# Fitting a Nanobody to a DUF924 Domain-Containing Protein

A surface that mixes hydrocarbon with charges of both signs poses a chemical problem: a binder must cover the nonpolar groups without stranding the charged ones. The target here, a DUF924 domain-containing protein, presented such a mixture at a largely helical site, and the binder was a 125-residue nanobody. All structures and effects described were computationally predicted and assessed at the binding interface, not measured.

Target sequence: MSADADVKRINAFWFSRSPFEWIDAPAGIDEEIKSDFGDLVLKARQNKLDHWTANSERCLALLVLLDQFSRNLFRGSPDAFSADSKAHEIATRAIIRGFDTDLPVIQASAFYLPLLHNESLVSLLAARCLFERLRKRCVTEEEKKWADMGVEIVRENIYFMELFGRYPGRNSALGRKNTVAEDGYFARQAEQE

Starting nanobody: DVQLVESGGGLVNPGGSLRLSCAASGRASNARNIGWFRQAPGKEREFVVAIFGDVVINDAVSLEGRFTISRDNAKNTVYLQINSLRPEDTAVYYCASSNFNDDLNALREEYMDYWGQGTLVTVSS

Predicted structure:
């Protein structure tokens, strides 16, 4: 299949859904993504699709492969996150070039997700500003709720960055031990009255 | 340190209403991700509705607007108002919480960190 056919297939699959399905996905979606897009995810991660950064539609599809479908393919593994640095760089450059402004609100938001996935306060401040700006473009209730969700996710990520300097929710998937502070936060201590 | 206790279940006539409560105990001010799930007899447990921070997440098609979630931060309690109850709403209702997960699929059942014991809702046929 041509690159344009693959780009259209990826974007149609992902953006024909409510963005809340990205958070609370239907049963079987991980298997469907692996079956239908697994080869493209691997190619994207192997730097074989970087020419897709040439325009907004292709770049959107590339980011979906790197940032979103990596999580679906590699859930519970470090590989769910190992493409995040690449996705972050591509998204940052795409935003600088204005690729997000050319797209509908929900599609534009996918350029901001790599920024909130980055364990960096500067990246998170940028993501907050971008979602707040996106909110002003929203027309439908679904768009408004999704932009508000982006702001909430960023707020939570900033909170964890200030407490721990990292996202401790990744610890299990990364095989990474909790710090003492993280253990205290996650402790299931008996309630004391 | 987050404990979830559901209450408010019971036997109700069709068309009736119930308000379920999910009380979070301890200092779980960061239990911002509270979801309701239900499991009907012989069925898989299914997602009903969630609140993430101040954002409500629901499957509007299958809920038909009959389920309303709200939060009382002062009491660390999330409520599920169920209106126009039908026999097919008969299920054990569970609340669940996720501490933090930057994975956008964090509301999936397998990623919930804490679960309540459940409260039974029976709608008479």
């Amino acid at each position: 299949m041509s690159a344009d056919a693959d780009v259209k297939r990826i974007n149609a699959f992902w953006f024909s859904r409510s963005p809340f399905e990205w958070i609370d996905a239907p049963a079987g979606i991980d298997e469907e993504i692996k079956s239908d897009f697994g080869d493209l995810v691997l190619k994207a991660r192997q730097n074989k699709l970087d020419h897709w950064t040439a325009n907004s539609e292709r770049c959107l599809a590339l980011l979906v492969l790197l940032d979103q479908f990596s999580r679906n393919l590699f859930r519970g593994s470090p590989d769910a996150f190992s493409a995040d640095s690449k996705a972050h760089e591509i998204a940052t450059r795409a935003i600088i070039r204005g690729f997000d402004t050319d797209l509908p609100v929900i599609q534009a938001s996918a350029f901001y997700l790599p920024l909130l996935h980055n364990e960096s306060l500067v990246s998170l401040l940028a993501a907050r500003c971008l979602f707040e700006r996106l909110r002003k473009r929203c027309v439908t209730e679904e768009e408004k709720k999704w932009a508000d969700m982006g702001v909430e996710i960023v707020r939570e990520n900033i909170y964890f960055m200030e407490l721990f300097g990292r996202y401790p929710g990744r610890n299990s998937a990364l095989g990474r031990k909790n710090t003492v502070a993280e253990d205290g936060y996650f402790a299931r201590q008996a309630e004391q009255e | 340190d987050v404990q979830l206790v559901e209450s408010g279940g019971g036997l109700v006539n069709p068309g009736g209403s119930l308000r379920l409560s999910c009380a979070a105990s301890g200092r779980a001010s960061n239990a911002r991700n509270i979801g309701w799930f239900r499991q009907a007899p012989g069925k898989e447990r299914e997602f009903v509705v969630a609140i993430f921070g101040d954002v409500v997440i629901n499957d509007a098609v299958s809920l038909e607007g009959r389920f309303t979630i709200s939060r009382d931060n002062a009491k660390n309690t999330v409520y599920l108002q169920i209106n126009s109850l039908r026999p097919e709403d008969t299920a054990v209702y569970y609340c669940a919480s996720s501490n933090f997960n930057d994975d956008l699929n964090a509301l999936r059942e397998e990623y919930m960190d804490y679960w309540g014991q459940g409260t039974l809702v029976t709608v008479s046929s």

Residues are numbered sequentially along each chain, not by an antibody convention. Every mutation was made in the binder, and each mutant was built on and compared with the running best.

## Mutant 1

Asn30Arg, Asn105Asp and Glu109Gln together were predicted to benefit binding. In CDR3, Asp105 traded a backbone hydrogen bond to target Trp22 for a salt bridge with target Arg75, which binder Asp103 relinquished. In CDR1, Arg30 lost the asparagine's packing against target Tyr159 and only grazed Tyr185, while position 109 had no persistent partner before or after. The new charge pair was a plausible contributor, but its effect was not isolated. All three mutations were carried forward.

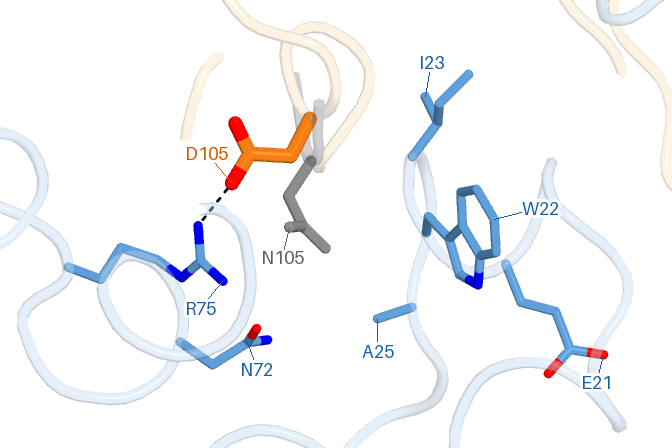
Asn105Asp near target Trp22, Asn72 and Arg75, with the old side chain gray, the new one orange and target residues blue. The close-ups each come from a single predicted structure, whose polar contacts are dashed; the text goes by what most predictions agree on, which may be fewer bonds.

## Mutant 2

For Asn101Val, the model indicated improved binding. Both CDR3 side chains merely brushed target Glu156, Asn157 and Phe160, although binder Arg30 gained contact with target Gln189. These contacts did little to explain the gain; the β-branched valine may have steadied the loop. It joined the running best.

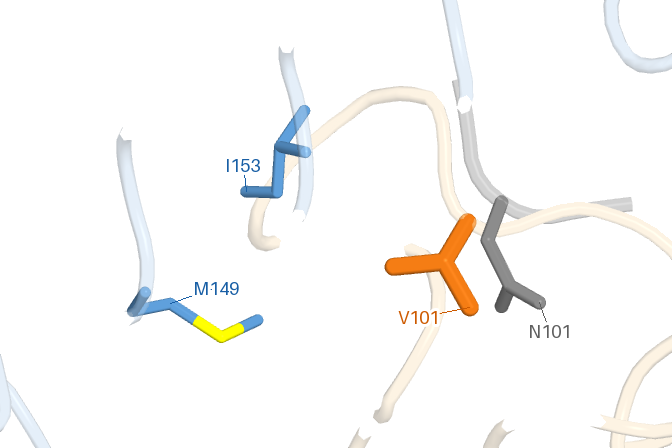
Asn101Val with target Met149 and Ile153.

## Mutant 3

With Asp102Asn, Leu107Asn and Glu110Met applied to CDR3, binding was expected to weaken. Asn102 gained hydrogen bonds to target Asn157 and Gly169, and Met110 settled against target Ile23 and Asp24. However, Asn107 exchanged leucine's nonpolar contact with Ile23 for a backbone hydrogen bond. Binder Asp103 also lost its packing against target Arg71 and its bond to His117, and approached the like-charged Asp84. These costs apparently outweighed the new bonds, and the mutant was discarded.

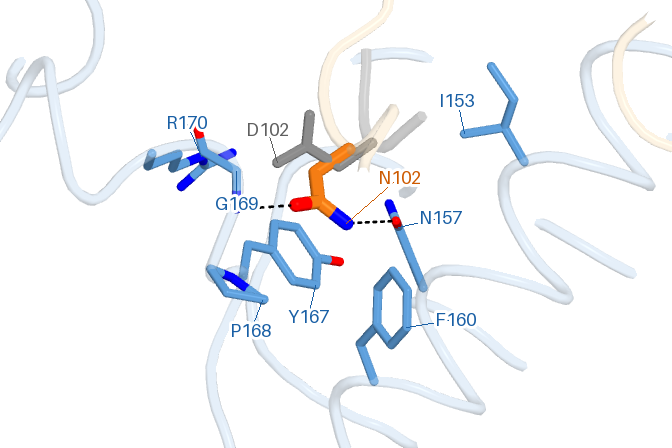
Asp102Asn with target Asn157, Tyr167, Gly169 and Arg170.

## Mutant 4

Were the binder to take on Gly26Ala, the predicted result would be essentially no change in binding. The CDR1 glycine had only skimmed target Gln189, Ala190, Gln192 and Glu193, and alanine found no lasting partner, so there was probably little to lose. Glycine was retained.

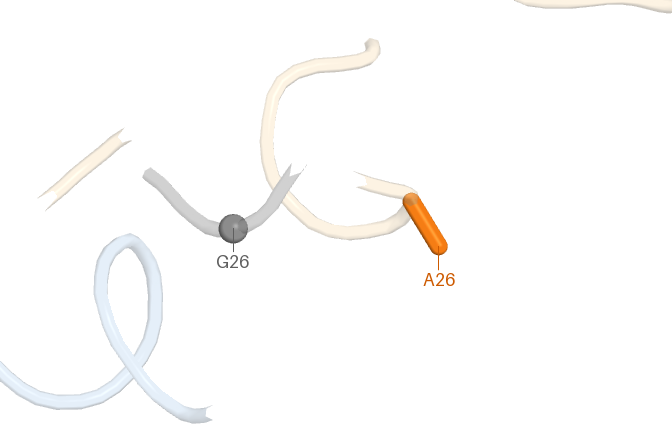
Gly26Ala, with the old binder laid onto the new pose and no target residue close enough to be drawn.

## Mutant 5

Arg30Tyr, Asp103Arg and Leu107Pro were likely, relative to the running best, to be severely detrimental to binding. The complex could not be modelled reliably. Previously, Arg30 had touched target Gln189, Leu107 had covered target Ile23, and Asp103 had paired with target Arg71 and His117. Placing a positive charge opposite Arg71 was an obvious suspect, though proline could also have distorted CDR3. None was kept.

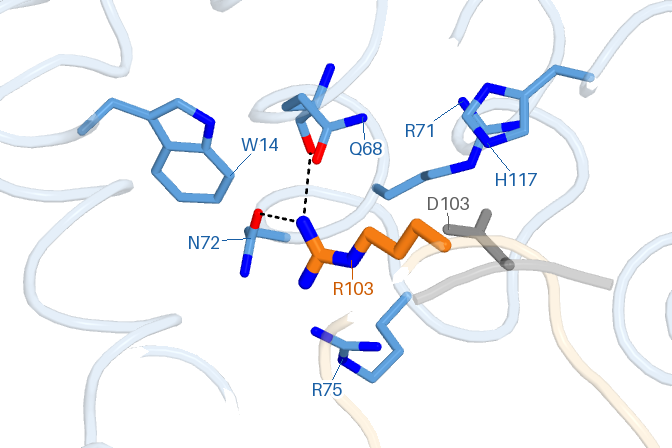
Asp103Arg with target Gln68, Arg71, Arg75 and His117.

## Mutant 6

The prediction for Arg30Tyr, Phe100Tyr and Val101Pro was greatly impaired binding. Tyr30 moved from target Gln189 to Arg188, and Pro101 pressed against target Glu156. In CDR3, Tyr100 retained the phenylalanine's contacts with target Phe160, Pro168, Gly169 and Phe186, but lost Tyr185. A hydroxyl in this nonpolar patch, or proline's backbone constraint, may have been costly. The mutant was rejected.

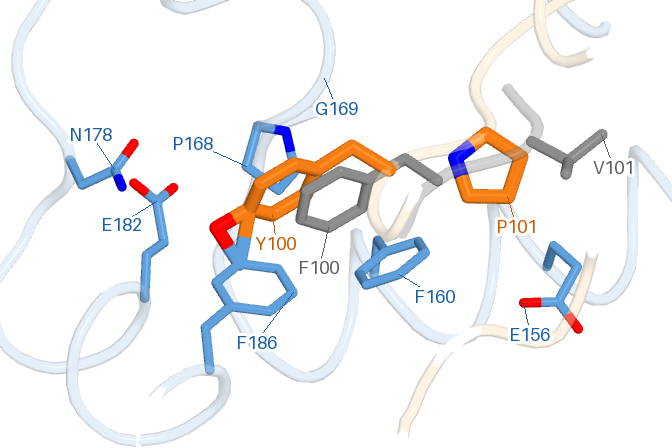
Phe100Tyr and Val101Pro with target Glu156, Phe160, Pro168 and Phe186.

## Mutant 7

With Asp102Glu, modelled binding persisted about unchanged. The longer acid still lay against target Tyr167 and replaced contact with Phe160 by hydrogen bonds to Asn157 and Gly169. The position evidently had room for another methylene group, but nothing was gained overall and aspartate stayed.

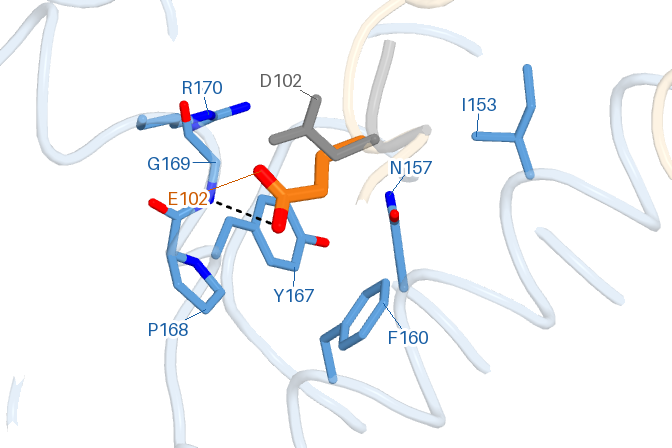
Asp102Glu with target Asn157, Phe160, Tyr167 and Gly169.

## Mutant 8

Were CDR2 to acquire Gly53Lys and Asn58Arg, the expected result would be a large loss of binding. No dependable arrangement of the complex emerged. Gly53 had lain just within reach of target Glu152, and Asn58 had hydrogen-bonded to target Lys145. Lysine may have been too bulky for the glycine's place, or arginine may have repelled Lys145. Both were dropped.

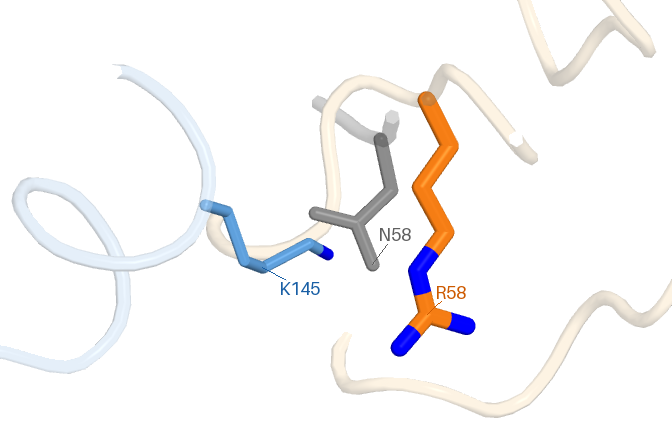
Asn58Arg with target Lys145.

## Mutant 9

Leu104Gly was predicted to be highly detrimental to binding. This CDR3 leucine had nestled against target Leu113 and Trp146, whereas glycine maintained no contact. Removing the side chain presumably left a hydrophobic cavity and loosened the loop. As the only mutation, it identified Leu104 as a likely anchor, and leucine was retained.

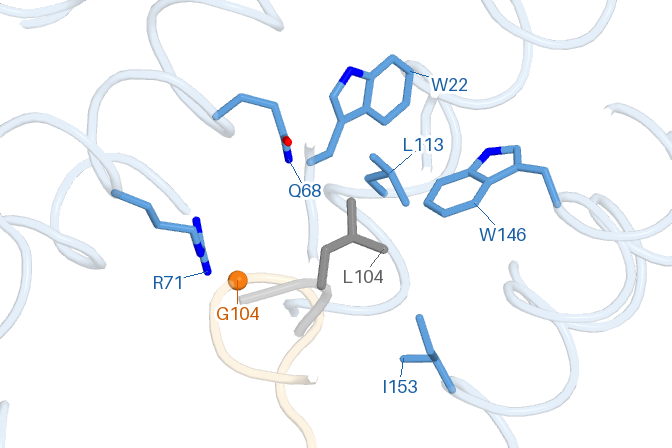
Leu104Gly with target Trp22, Leu113, Trp146 and Ile153.

## Mutant 10

For Phe52Ile with Phe100Tyr, the model indicated impaired binding. The CDR2 ring at position 52 had spanned target Met149, Glu152, Ile153 and Glu156, but isoleucine reached only Met149. Tyr100 lost target Tyr185 and Phe186. Either reduction in packing could have accounted for the decline, and both phenylalanines stayed.

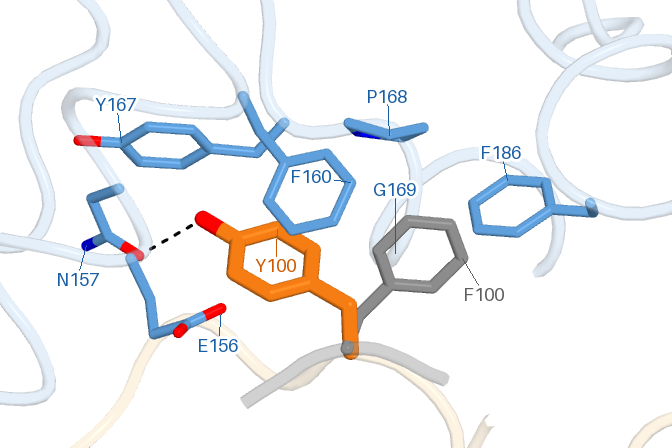
Phe100Tyr with target Phe160, Pro168, Gly169 and Phe186.

## Mutant 11

With Phe52Tyr and Asn58Lys applied, binding was expected to weaken sharply. The binder could not be placed with confidence, so the new contacts were unknown. As in mutant 8, a cation had replaced the partner of target Lys145, suggesting repulsion. Yet the added hydroxyl near target Met149 and Ile153 could equally have been responsible. The pair was discarded.

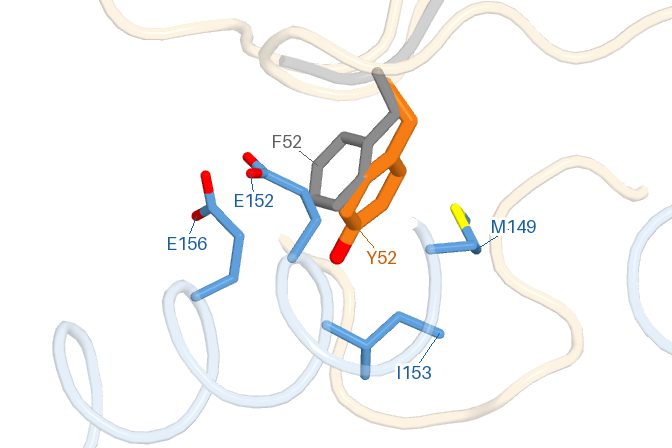
Phe52Tyr with target Met149, Glu152, Ile153 and Glu156.

## Mutant 12

Were the binder to adopt Asp102Gln, the computed result would be no appreciable change in binding. Like glutamate, glutamine kept contact with target Tyr167 and hydrogen-bonded to Asn157 and Gly169, while binder Asp103 lost contacts with target Arg71 and His117. A charge at position 102 thus seemed dispensable in this background. The running best was unchanged.

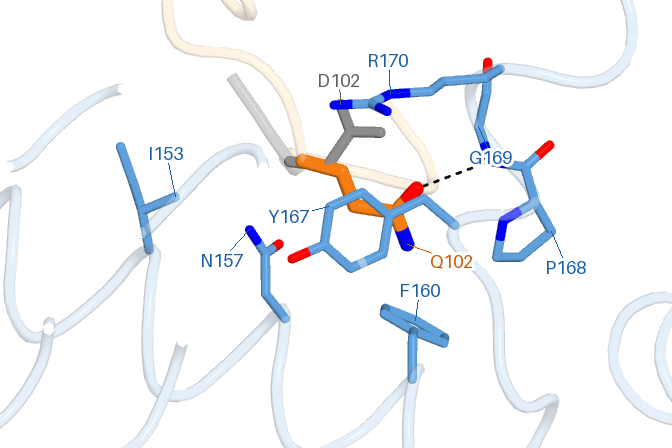
Asp102Gln with target Asn157, Tyr167, Gly169 and Arg170.

## Mutant 13

Asp54Glu and Asn99Glu together were likely, relative to the running best, to be strongly beneficial for binding. Their own contacts did not explain this: position 54 in CDR2 still only grazed target Glu152, and position 99 in CDR3 loosened its contact with target Phe186. Elsewhere, binder Gly26 and Val56 formed backbone hydrogen bonds to target Gln192 and Lys145, respectively, and binder Ile57 reached target Ile23. The benefit may therefore have come from reseating the loops. Both mutations were carried forward.

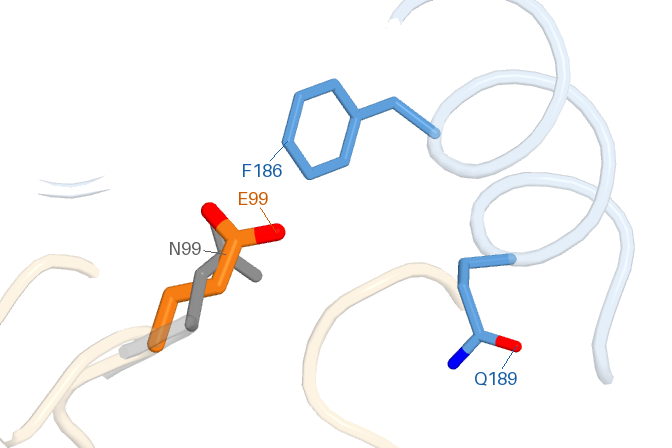
Asn99Glu with target Phe186 and Gln189.

## Mutant 14

The prediction for Arg32Tyr with Asp102Asn was much poorer binding. In CDR1, Arg32 had formed salt bridges with target Glu152 and Glu156, despite the nearby Arg155; tyrosine offered only hydrogen bonds and packing. Asp102, which in the new running best paired with target Arg170, also lost its charge. Removing ion pairs at both positions probably caused the decline, though their shares were unresolved. Neither mutation was kept.

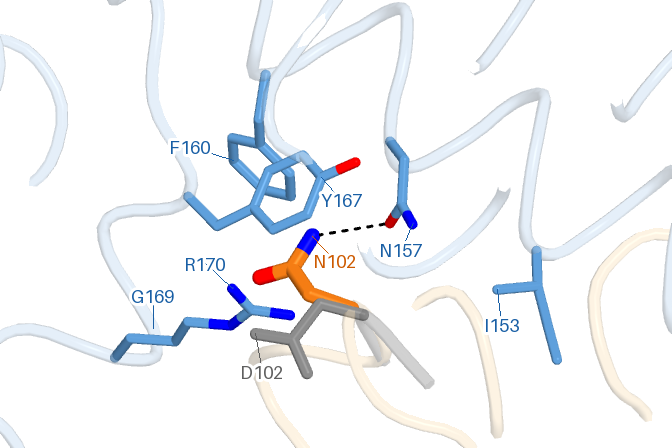
Asp102Asn with target Asn157, Tyr167 and Arg170.

## Mutant 15

With Asp102Tyr, binding was expected to weaken. The ring lay against target Asn157, Phe160, Tyr167 and Gly169, but the salt bridge to Arg170 disappeared, and binder Ile57, Asp105 and Leu107 each lost packing. Because glutamine had been tolerated earlier, bulk may have mattered as well as charge. Aspartate stayed.

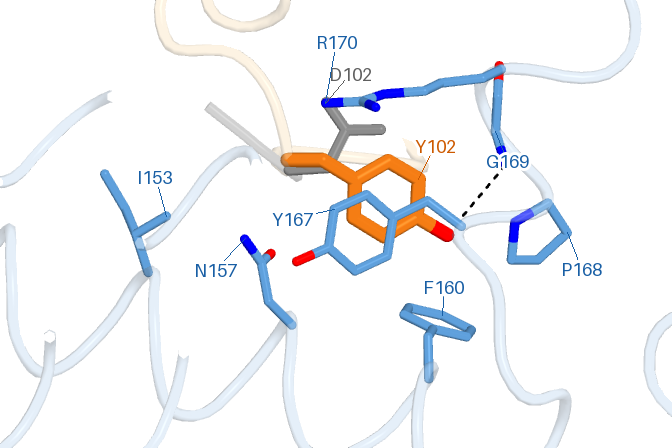
Asp102Tyr with target Phe160, Tyr167, Gly169 and Arg170.

## Mutant 16

Were the binder to revert through Gln109Glu, the predicted result would be a loss of binding. Gln109 had by now acquired a backbone hydrogen bond to target Ile23, which glutamate failed to maintain. A negative charge near target Asp24 may have displaced this stretch of CDR3. Glutamine was retained.

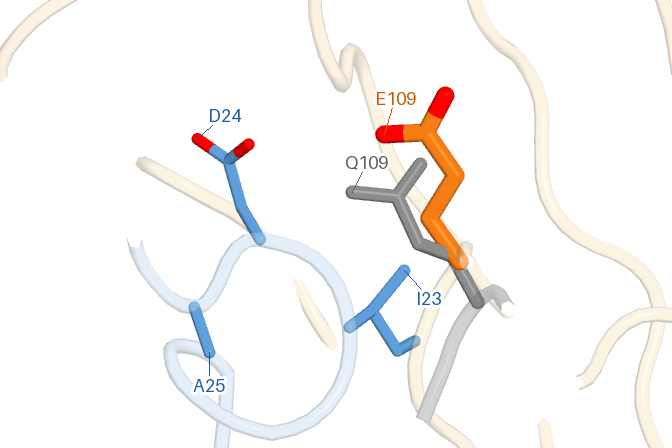
Gln109Glu with target Ile23, Asp24 and Ala25.

## Mutant 17

Arg108Trp was predicted to be detrimental to binding. The CDR3 arginine had paired with target Asp30 while lying beside the like-charged Arg75. Tryptophan instead contacted target Trp22, Ala25 and Ile29, and binder Asp102 and Gln109 lost backbone hydrogen bonds. The added nonpolar contact apparently did not repay these losses and that of the salt bridge. Arginine stayed.

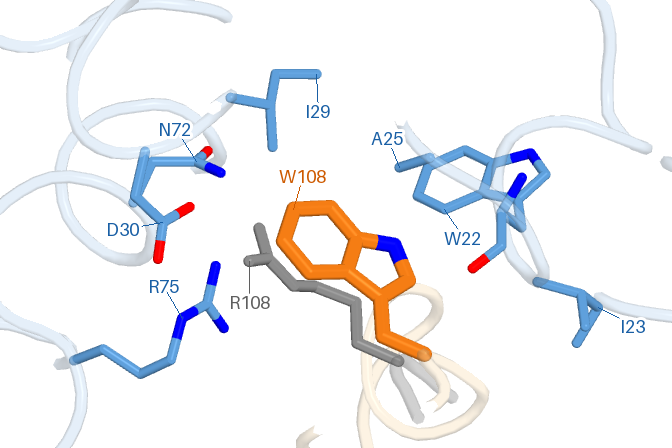
Arg108Trp with target Trp22, Ile29, Asp30 and Arg75.

## What the target wants from a binder

Mutant 13 was the best design overall, carrying Asn30Arg, Asp54Glu, Asn99Glu, Asn101Val, Asn105Asp and Glu109Gln. Its interface was modelled with confidence, and its predicted binding far exceeded that of the starting nanobody.

Final nanobody: DVQLVESGGGLVNPGGSLRLSCAASGRASRARNIGWFRQAPGKEREFVVAIFGEVVINDAVSLEGRFTISRDNAKNTVYLQINSLRPEDTAVYYCASSEFVDDLDALRQEYMDYWGQGTLVTVSS

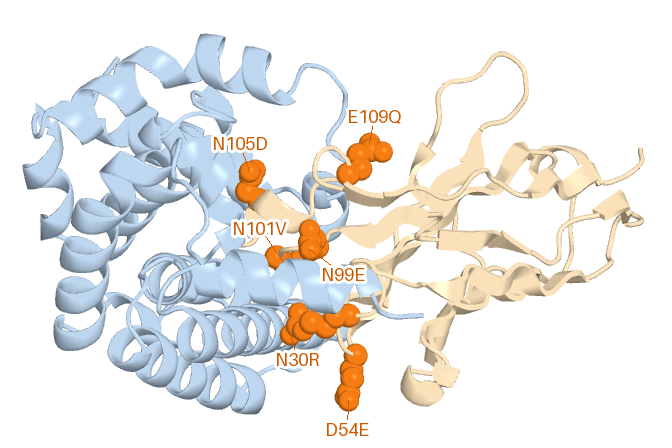
The final complex, with the target pale blue, the binder pale orange and side chains that differ from the start as orange spheres.

The predictions favored nonpolar anchors, most clearly binder Leu104 against target Trp146. Evidence from combined mutations also supported Phe52 against target Ile153, Phe100 against target Phe160 and Phe186, and Leu107 against target Ile23.

Around these anchors, they favored complementary charges. Binder Asp102, Asp103 and Asp105 met target Arg170, Arg71 and Arg75, respectively, while binder Arg32 met target Glu152 and Glu156, and binder Arg108 met target Asp30. Neutral Gln109, Val101 and the Glu54–Glu99 combination were also preferred, perhaps through their effects on loop placement.

The predictions disfavored stripping the side chain from position 104, placing an acid at 109, and replacing the charged residues at 102 or 108 with large aromatic rings. Less certainly, since these were tested only in combination, they disfavored cations at 58 or 103, tyrosine at 30, 32, 52 or 100, and proline within CDR3.